# Mutating a minibinder against a TRM112-like protein

The binder covers a surface of helices and loops, where nonpolar side chains lie among charged residues and exposed backbone. That surface belongs to the multifunctional methyltransferase subunit TRM112-like protein from Ochrophyta, and the sequence here may be a single domain of it.

Target sequence: MRLLTHNVLRSPMKGVVEGYPLRIEATDVQMVESEVKEEFVKHMATTLDWGALCKAAAEVGMPEGSLPPALTPELLEDSSFLEALHRVLMDMHVVEGTLVCPETGRRFPIAEGVPNLMCTEDEVR

Starting binder, 66 residues with two helices at the interface: QKKKDSYEDFLEELRRTIDQLGRNLIEFLKKAKSSKSEDGEEIIKNFIEQILKLFIQLIKIFKYLQ

Predicted structure:
């Protein structure tokens, strides 16, 4: 699971008001370097919930200060920032772990990089 | 099968994620078929909305892969 994907996920359960962002409990995180495409990363930066991204980055073990606390127009023109954002969005992989609803504590497994949002998982850890 | 481009790998990851969410929805529908719960409609809606968001993200990536 890439953090770009995580940013769009939420708890599917009925009556959950604050099922976003899902908390990440990662047990296998891989960093796989790839070619940076600045225009894509710049576009995606404007579409993300930035607070959710920063929280997720910290939860998967990215160093403090890997991302600024807020976007500014100047950052979108900074190649070093776009490279750092690319590493967070595209190169970071949660291969194994658990997503946890911040409201209910319901747990959803991540296996082989794919989240599994089972709706009746109250009885499953 | 193995790709150098991280964006092609990401497209495959999205496909696998959409497929898994679709399976989650189908398994829920099988269980809910014997239940007279109104909660089922809301859960179906939430799965569909997330699947659609992933498809929109896939379309956006495709736009920038050139």
């Amino acid at each position: 699971m890439r953090l770009l994907t995580h940013n769009v996920l939420r708890s599917p359960m009925k009556g959950v008001v604050e099922g976003y962002p899902l908390r990440i409990e990662a047990t296998d995180v891989q960093m796989v370097e790839s070619e940076v495409k600045e225009e894509f990363v710049k576009h995606m930066a404007t579409t993300l919930d930035w607070g959710a991204l920063c929280k997720a980055a910290a939860e998967v073990g990215m160093p403090e200060g890997s991302l600024p606390p807020a976007l500014t127009p100047e950052l979108l023109e900074d190649s070093s920032f776009l490279e750092a954002l690319h590493r967070v969005l595209m190169d970071m992989h949660v291969v194994e772990g658990t997503l946890v609803c911040p409201e209910t504590g319901r747990r959803f497994p991540i296996a082989e990089g794919v989240p599994n949002l089972m709706c009746t998982e109250d009885e499953v850890r | 099968q193995k790709k150098k481009d991280s964006y092609e790998d990401f497209l495959e990851e999205l496909r696998r994620t959409i497929d898994q969410l679709g399976r989650n929805l189908i398994e829920f529908l099988k269980k809910a078929k014997s239940s007279k719960s109104e909660d089922g409609e809301e859960i179906i809606k939430n799965f569909i909305e997330q699947i659609l968001k992933l498809f929109i993200q896939l379309i956006k990536i495709f736009k920038y892969l050139q």

All structures and changes in binding here are predictions, and none is a measurement. Each mutant is made from, and compared with, the current lead, the best design so far. Mutations are always in the binder.

## 1. Y7R, E13D, F28L

Y7 rests against target K37, F40 and M90, E13 binds target M1 and R2, and F28 grazes target C119. Would ordering this mutant give me a better binder? No, an equivalent one is predicted. R7 loses target M90 and nears the like-charged K37, D13 keeps only the salt bridge, and L28 reaches target V124. Gains and losses may cancel, and the lead stays.

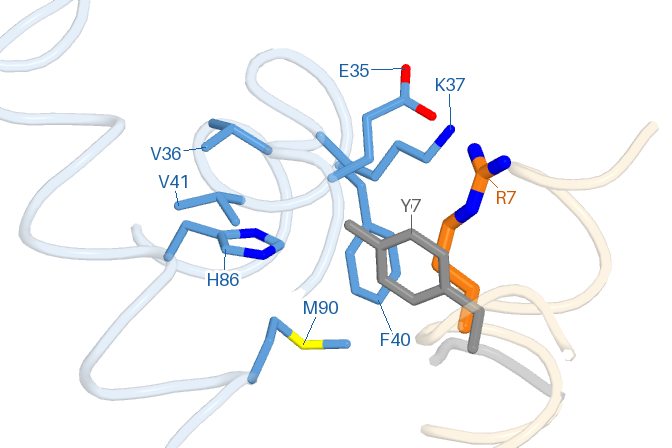
Y7R (old side chain gray, new orange) beside target K37, F40 and M90 (blue). Only one of the repeated predictions is pictured each time, with dashes for its possible hydrogen bonds; the text counts only contacts that most of the models share.

## 2. E13D, L21P, F47V

E13 pairs with target R2, L21 touches target L117, and F47 covers target P12, L117 and C119. Do these mutations strengthen, weaken or preserve binding? They weaken it greatly, by this estimate, and no reliable complex emerges. Proline probably disrupts the first helix, while valine may leave a nonpolar patch uncovered.

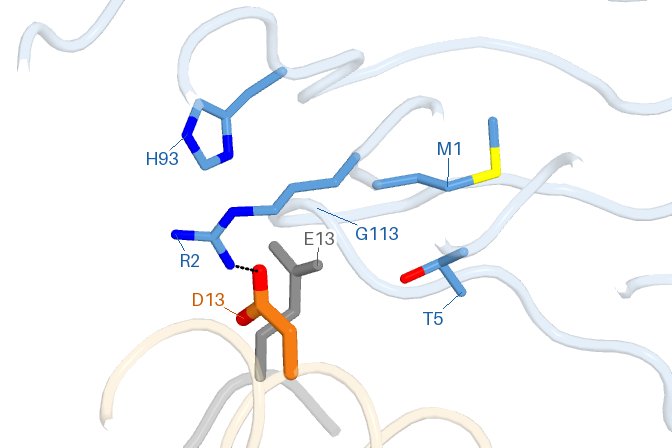
E13D with target M1, R2 and T5.

## 3. R16N, L54A, I61R

R16 hydrogen-bonds to the backbone of target E112, L54 meets target V8, and I61 meets target F40. Is predicted binding better after these mutations? No, it's far worse, and the binder cannot be placed with confidence. Shortening two contacting side chains and putting a charge beside F40 could each contribute.

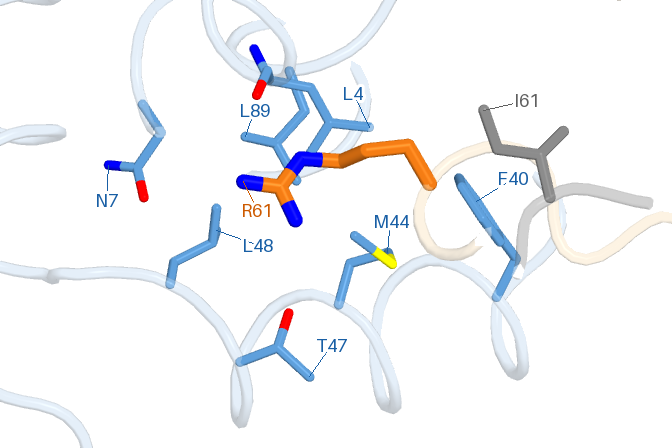
I61R, laid onto the lead's pose, near target L4, F40 and M44.

## 4. D39G

D39, in the binder's loop, lies against target K14. What does D39G do to predicted affinity? It raises it, and this mutant becomes the current lead. G39 only brushes K14, while binder F28 settles against target C119. The contacts don't clearly explain the gain, though glycine may let the loop bend more comfortably.

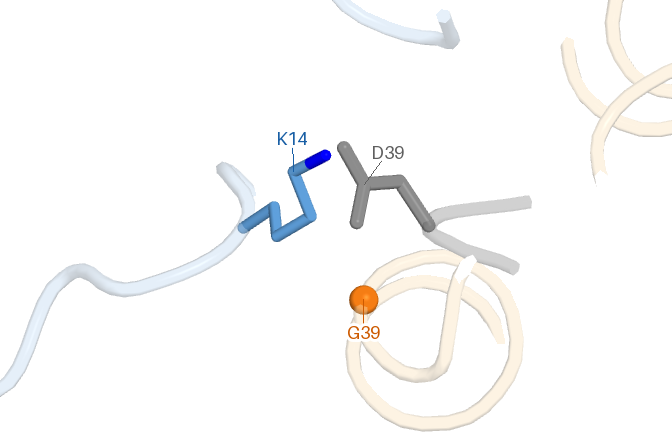
D39G beside target K14.

## 5. N24V

N24, on the first helix, hydrogen-bonds to target N116 and the backbone of target L117. True or false: N24V strengthens binding. False; predicted binding gets weaker. V24 makes only glancing contact with target P12 and L117. Its side chain cannot form hydrogen bonds, which probably accounts for the loss.

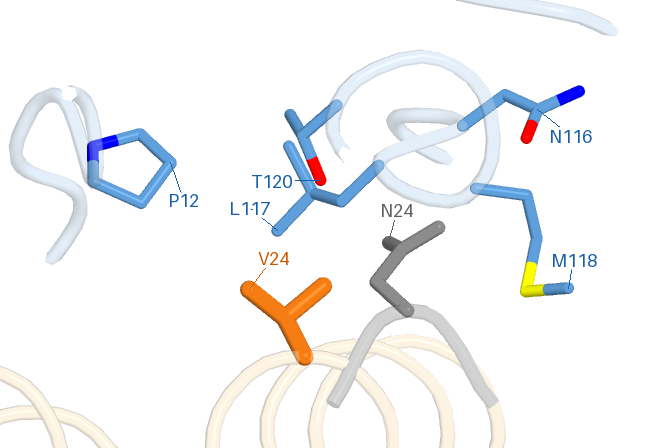
N24V with target P12, N116 and L117.

## 6. N24Q, E42I, K53I

N24 bonds to target N116 and L117, E42 skims target K14 through V16, and K53 touches target V8. Would ordering this mutant get me a better binder? No, a worse one is expected. Q24 shifts to target M118 and loses the hydrogen bonds, while the isoleucines add no partners. Glutamine may be too long here, though it is not tested alone.

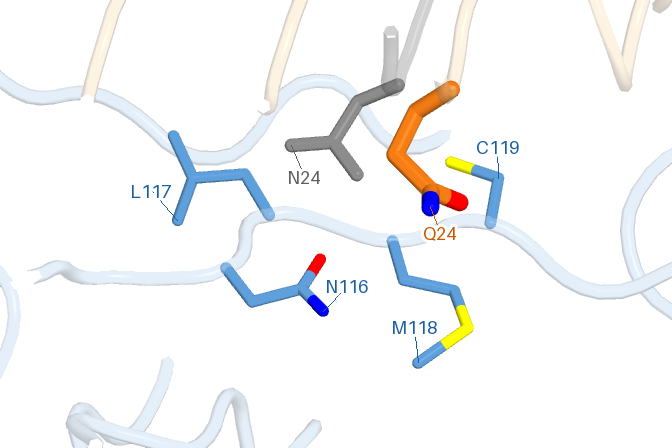
N24Q with target N116, L117 and M118.

## 7. Y64F

Y64, on the second helix, lies against target E39 and F40. What is the best estimate: does Y64F strengthen, weaken or preserve binding? It preserves it, by this estimate, so the lead stays. F64 keeps those neighbors and adds target H43, suggesting that the hydroxyl is dispensable.

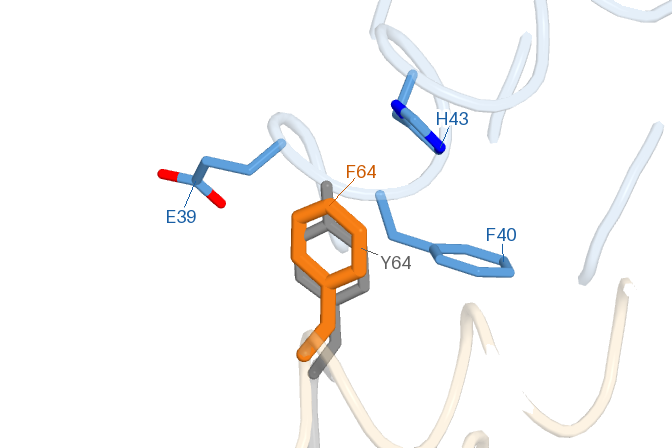
Y64F with target E39, F40 and H43.

## 8. S6P, F10L, K60L

S6 lightly touches target R2, S34, K37 and M90, F10 sits among target R2, L4, F40 and M90, and K60 meets target H43 and M44. Is predicted binding better afterward? Better, yes, and the current lead takes all three mutations.

P6 presses against target S34, K37 and M90, and both leucines keep their predecessors' partners. Nearby, binder K4 gains a backbone hydrogen bond with target E35, and binder D5 a salt bridge with target K37. Proline may steady the start of the helix, and leucine may fit better at 10, but no mutation can take sole credit.

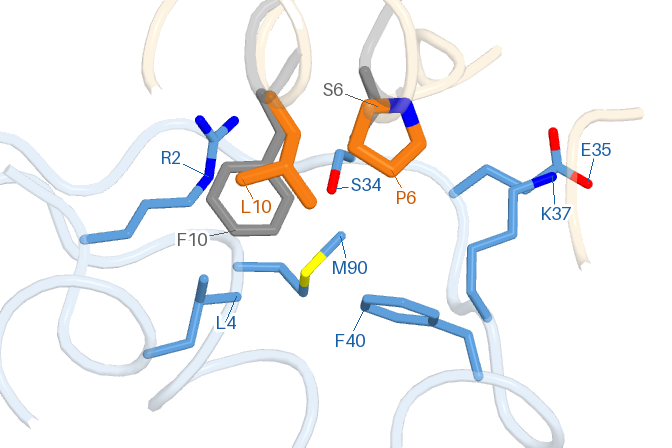
F10L and S6P with target R2, L4, S34, K37, F40 and M90.

## 9. G39A, I43F, K63P

G39 grazes target K14, I43 leans on it, and K63 grazes target H43. What do these mutations do to affinity? They reduce it, in the prediction. A39 remains peripheral, F43 moves to target P12 and V124, and P63 has no lasting contact. A stiffer loop, a bulky ring or a proline-disrupted helix could be responsible.

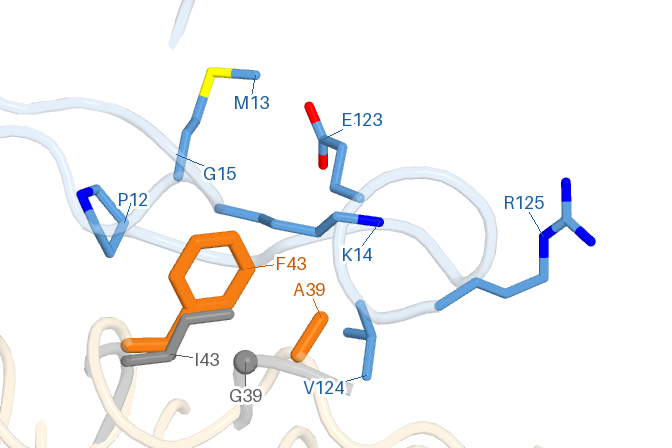
I43F and G39A with target P12, K14 and V124.

## 10. T17V

T17, midway along the first helix, touches target T5 and P115. True or false: T17V strengthens binding. False; computed binding is essentially unchanged, and the lead keeps threonine. V17 has the same partners, so their shared branched shape probably matters more than the hydroxyl.

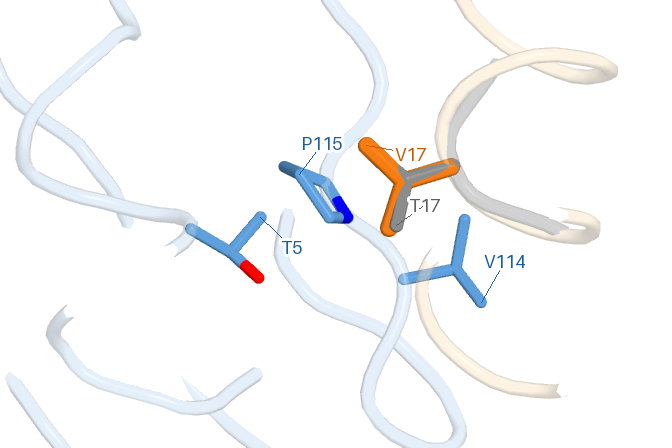
T17V with target T5, V114 and P115.

## 11. E13D

E13 touches target M1, hydrogen-bonds to target T5 and the backbone of target R2, and forms a salt bridge with R2. Would ordering E13D give me a better binder? No, the prediction is an equivalent one, so E13 stays. The shorter D13 retains just the salt bridge, suggesting that the charge pairing is enough here.

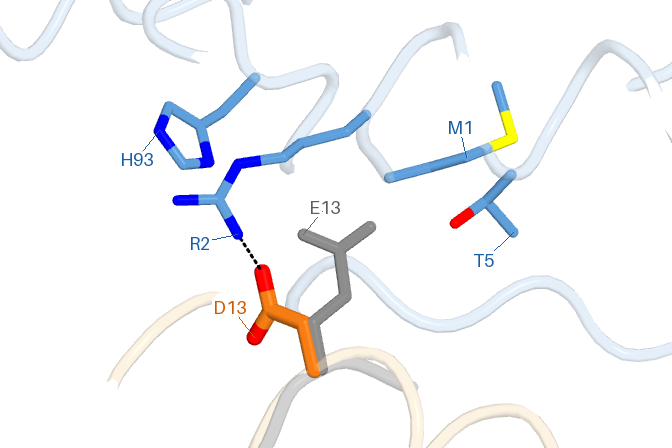
E13D with target M1, R2 and T5.

## 12. Q50I, Q57L, Y64F

Q50 and Q57 hydrogen-bond to the backbones of target R10 and L4, respectively, and Y64 now bonds to target H43. Do these mutations strengthen, weaken or preserve binding? They strengthen it, by this estimate, and all three enter the current lead.

Those hydrogen bonds disappear. I50 lies along target R10, L57 meets target M44, and F64 stays against target E39, F40 and H43. Because Y64F alone is neutral in mutant 7, nonpolar packing at 50, 57 or both is the likelier source of the gain.

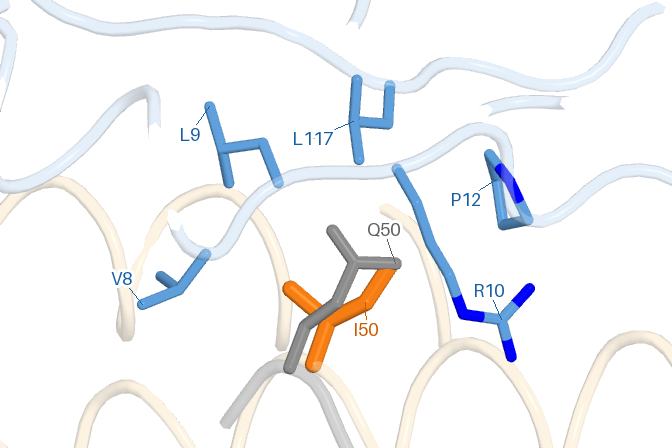
Q50I with target V8, L9, R10 and P12.

## 13. Y7L, K53A, L60E

Y7 touches target K37 and F40, K53 brushes target V8, and L60 meets target H43. Is predicted binding better with these mutations? Not better; about the same, and none is kept. L7 and A53 have the same neighbors, and E60 hydrogen-bonds to H43. These positions appear to accept varied chemistry.

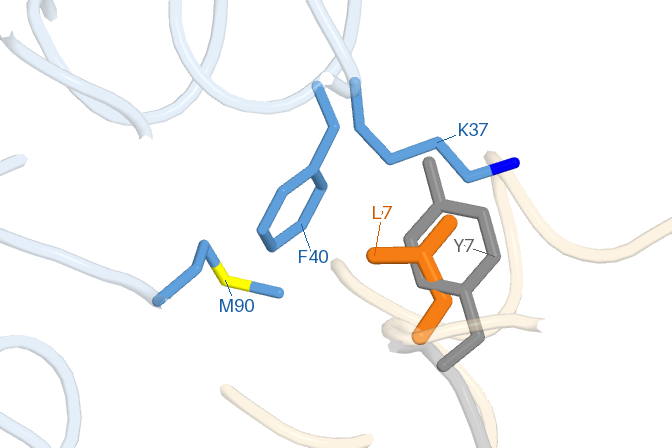
Y7L with target K37, F40 and M90.

## 14. D5T, L10F, F47L

D5 pairs with target K37, L10 nestles among target R2, L4, F40 and M90, and F47 spans target P12, L117 and C119. What happens to predicted affinity? It falls. T5 loses the salt bridge, F10 loses target F40, and L47 loses target C119. The backbone bond to target E35 also goes, so the binder's N-terminal end may sit less well.

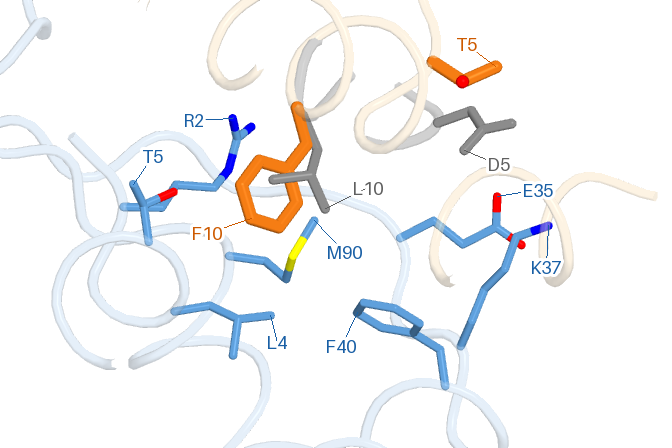
L10F and D5T with target L4, K37, F40 and M90.

## 15. K31H, S35M, E49M

K31 bonds to the backbone of target C119 and touches target V124, while S35 and E49 skim target V124 and R10, respectively. True or false: these mutations strengthen binding. False; modelled binding is essentially unchanged, and the lead stays. H31 loses the hydrogen bond, and neither methionine finds a steady partner. This edge probably contributes little.

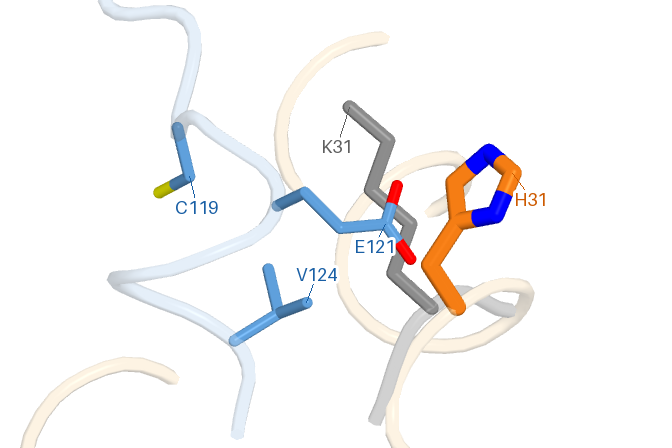
K31H with target C119, E121 and V124.

## 16. E13F, Q20W, F64M

E13 pairs with target R2, Q20 lies against target V114 and N116, and F64 covers target E39, F40 and H43. Would ordering this mutant give me a better binder? No, a far worse one is predicted, with no dependable binding arrangement. Phenylalanine cannot supply the salt bridge and tryptophan may crowd the target loop, but the effects cannot be separated.

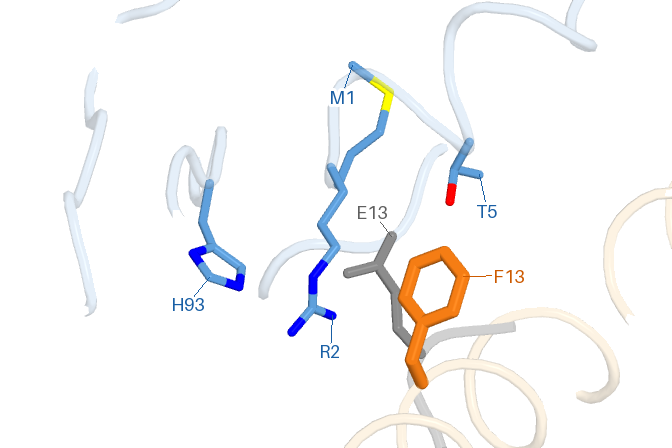
E13F, laid onto the lead's pose, with target M1, R2 and T5.

## 17. P6I, T17S, E42S

P6 meets target S34, K37 and M90, T17 touches target P115, and E42 contacts target K14 and G15. Is binding strengthened, weakened or preserved by these mutations? Weakened, by this estimate. I6 keeps proline's partners, but the neighboring bonds to target E35 and K37 vanish, and both serines make only faint contact. A less rigid helix start and smaller side chains may each cost something.

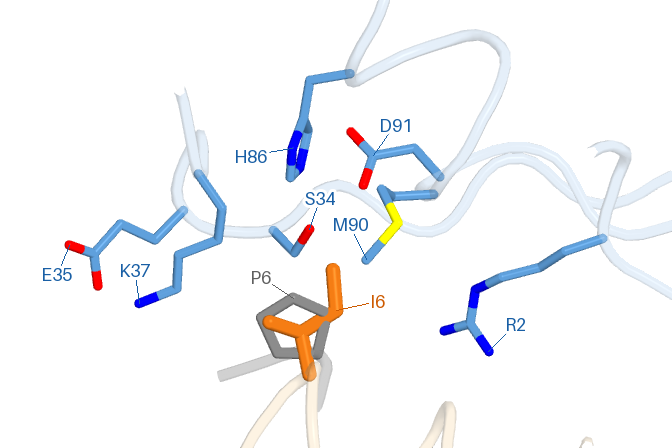
P6I with target S34, E35, K37 and M90.

## 18. D5T, L10F, N24D

D5 pairs with target K37, L10 touches target R2, L4, F40 and M90, and N24 bonds to target N116 and L117. Is predicted binding better after these mutations? No, it's worse. D24 keeps the backbone bond to L117 but loses N116. T5 and F10 repeat their losses from mutant 14, casting suspicion on that pair without clearing N24D.

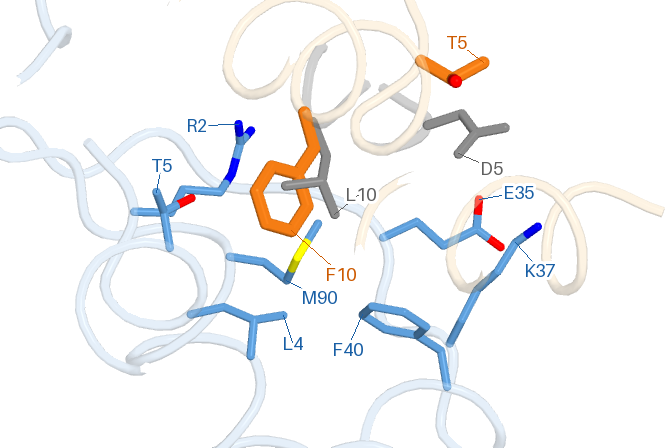
L10F and D5T with target R2, L4, E35, K37 and F40.

## 19. P6H, L21N, F64R

P6 rests on target S34, K37 and M90, L21 on target L117, and F64 on target E39, F40 and H43. What do these mutations do to predicted affinity? They reduce it sharply. H6 hydrogen-bonds to target S34, N21 bonds to the backbones of target P115 and L117, and R64 loses target E39. Binder D9 also loses its salt bridge with target R2. The new hydrogen bonds apparently cannot make up for replacing nonpolar side chains.

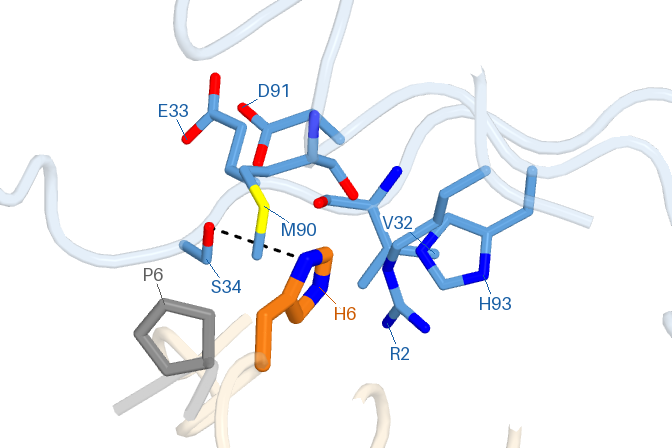
P6H with target V32, S34 and M90.

## What does this target want from a binder?

The best design is mutant 12, carrying S6P, F10L, D39G, Q50I, Q57L, K60L and Y64F. Its interface is modelled with confidence, and it is predicted to bind far better than the start.

Final sequence: QKKKDPYEDLLEELRRTIDQLGRNLIEFLKKAKSSKSEGGEEIIKNFIEIILKLFILLILIFKFLQ

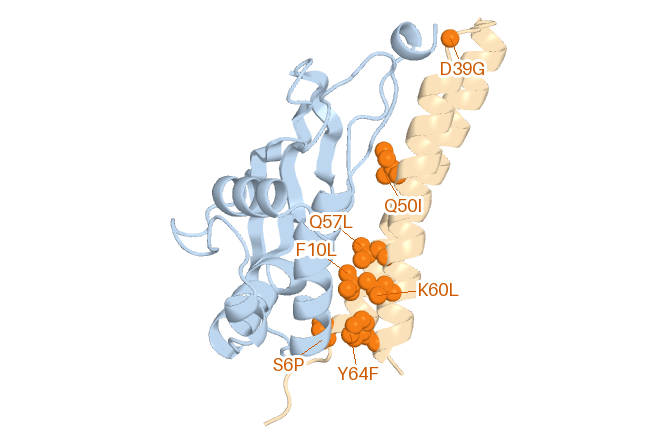
The final complex, with the target pale blue, the binder pale orange and side chains changed from the start as orange spheres.

The predictions favor nonpolar side chains over the patch around target L4, F40, M44 and M90, supplied by binder P6, L10, L57, I61 and F64. Binder L21 and F47 cover target L117, while I50 and L54 meet target R10 and V8. Most of this evidence comes from combined mutations.

They also favor selected polar contacts: an acid at binder position 13 facing target R2, asparagine at 24 for target N116 and L117, and probably D5 for target K37. Glycine suits loop position 39, while 7, 31, 53 and 60 appear tolerant.

The changes to avoid, by these predictions, are removing the hydrogen bonds of binder N24 and, less certainly, putting proline inside a helix, shrinking well-seated side chains, or making binder positions 21 and 61 polar.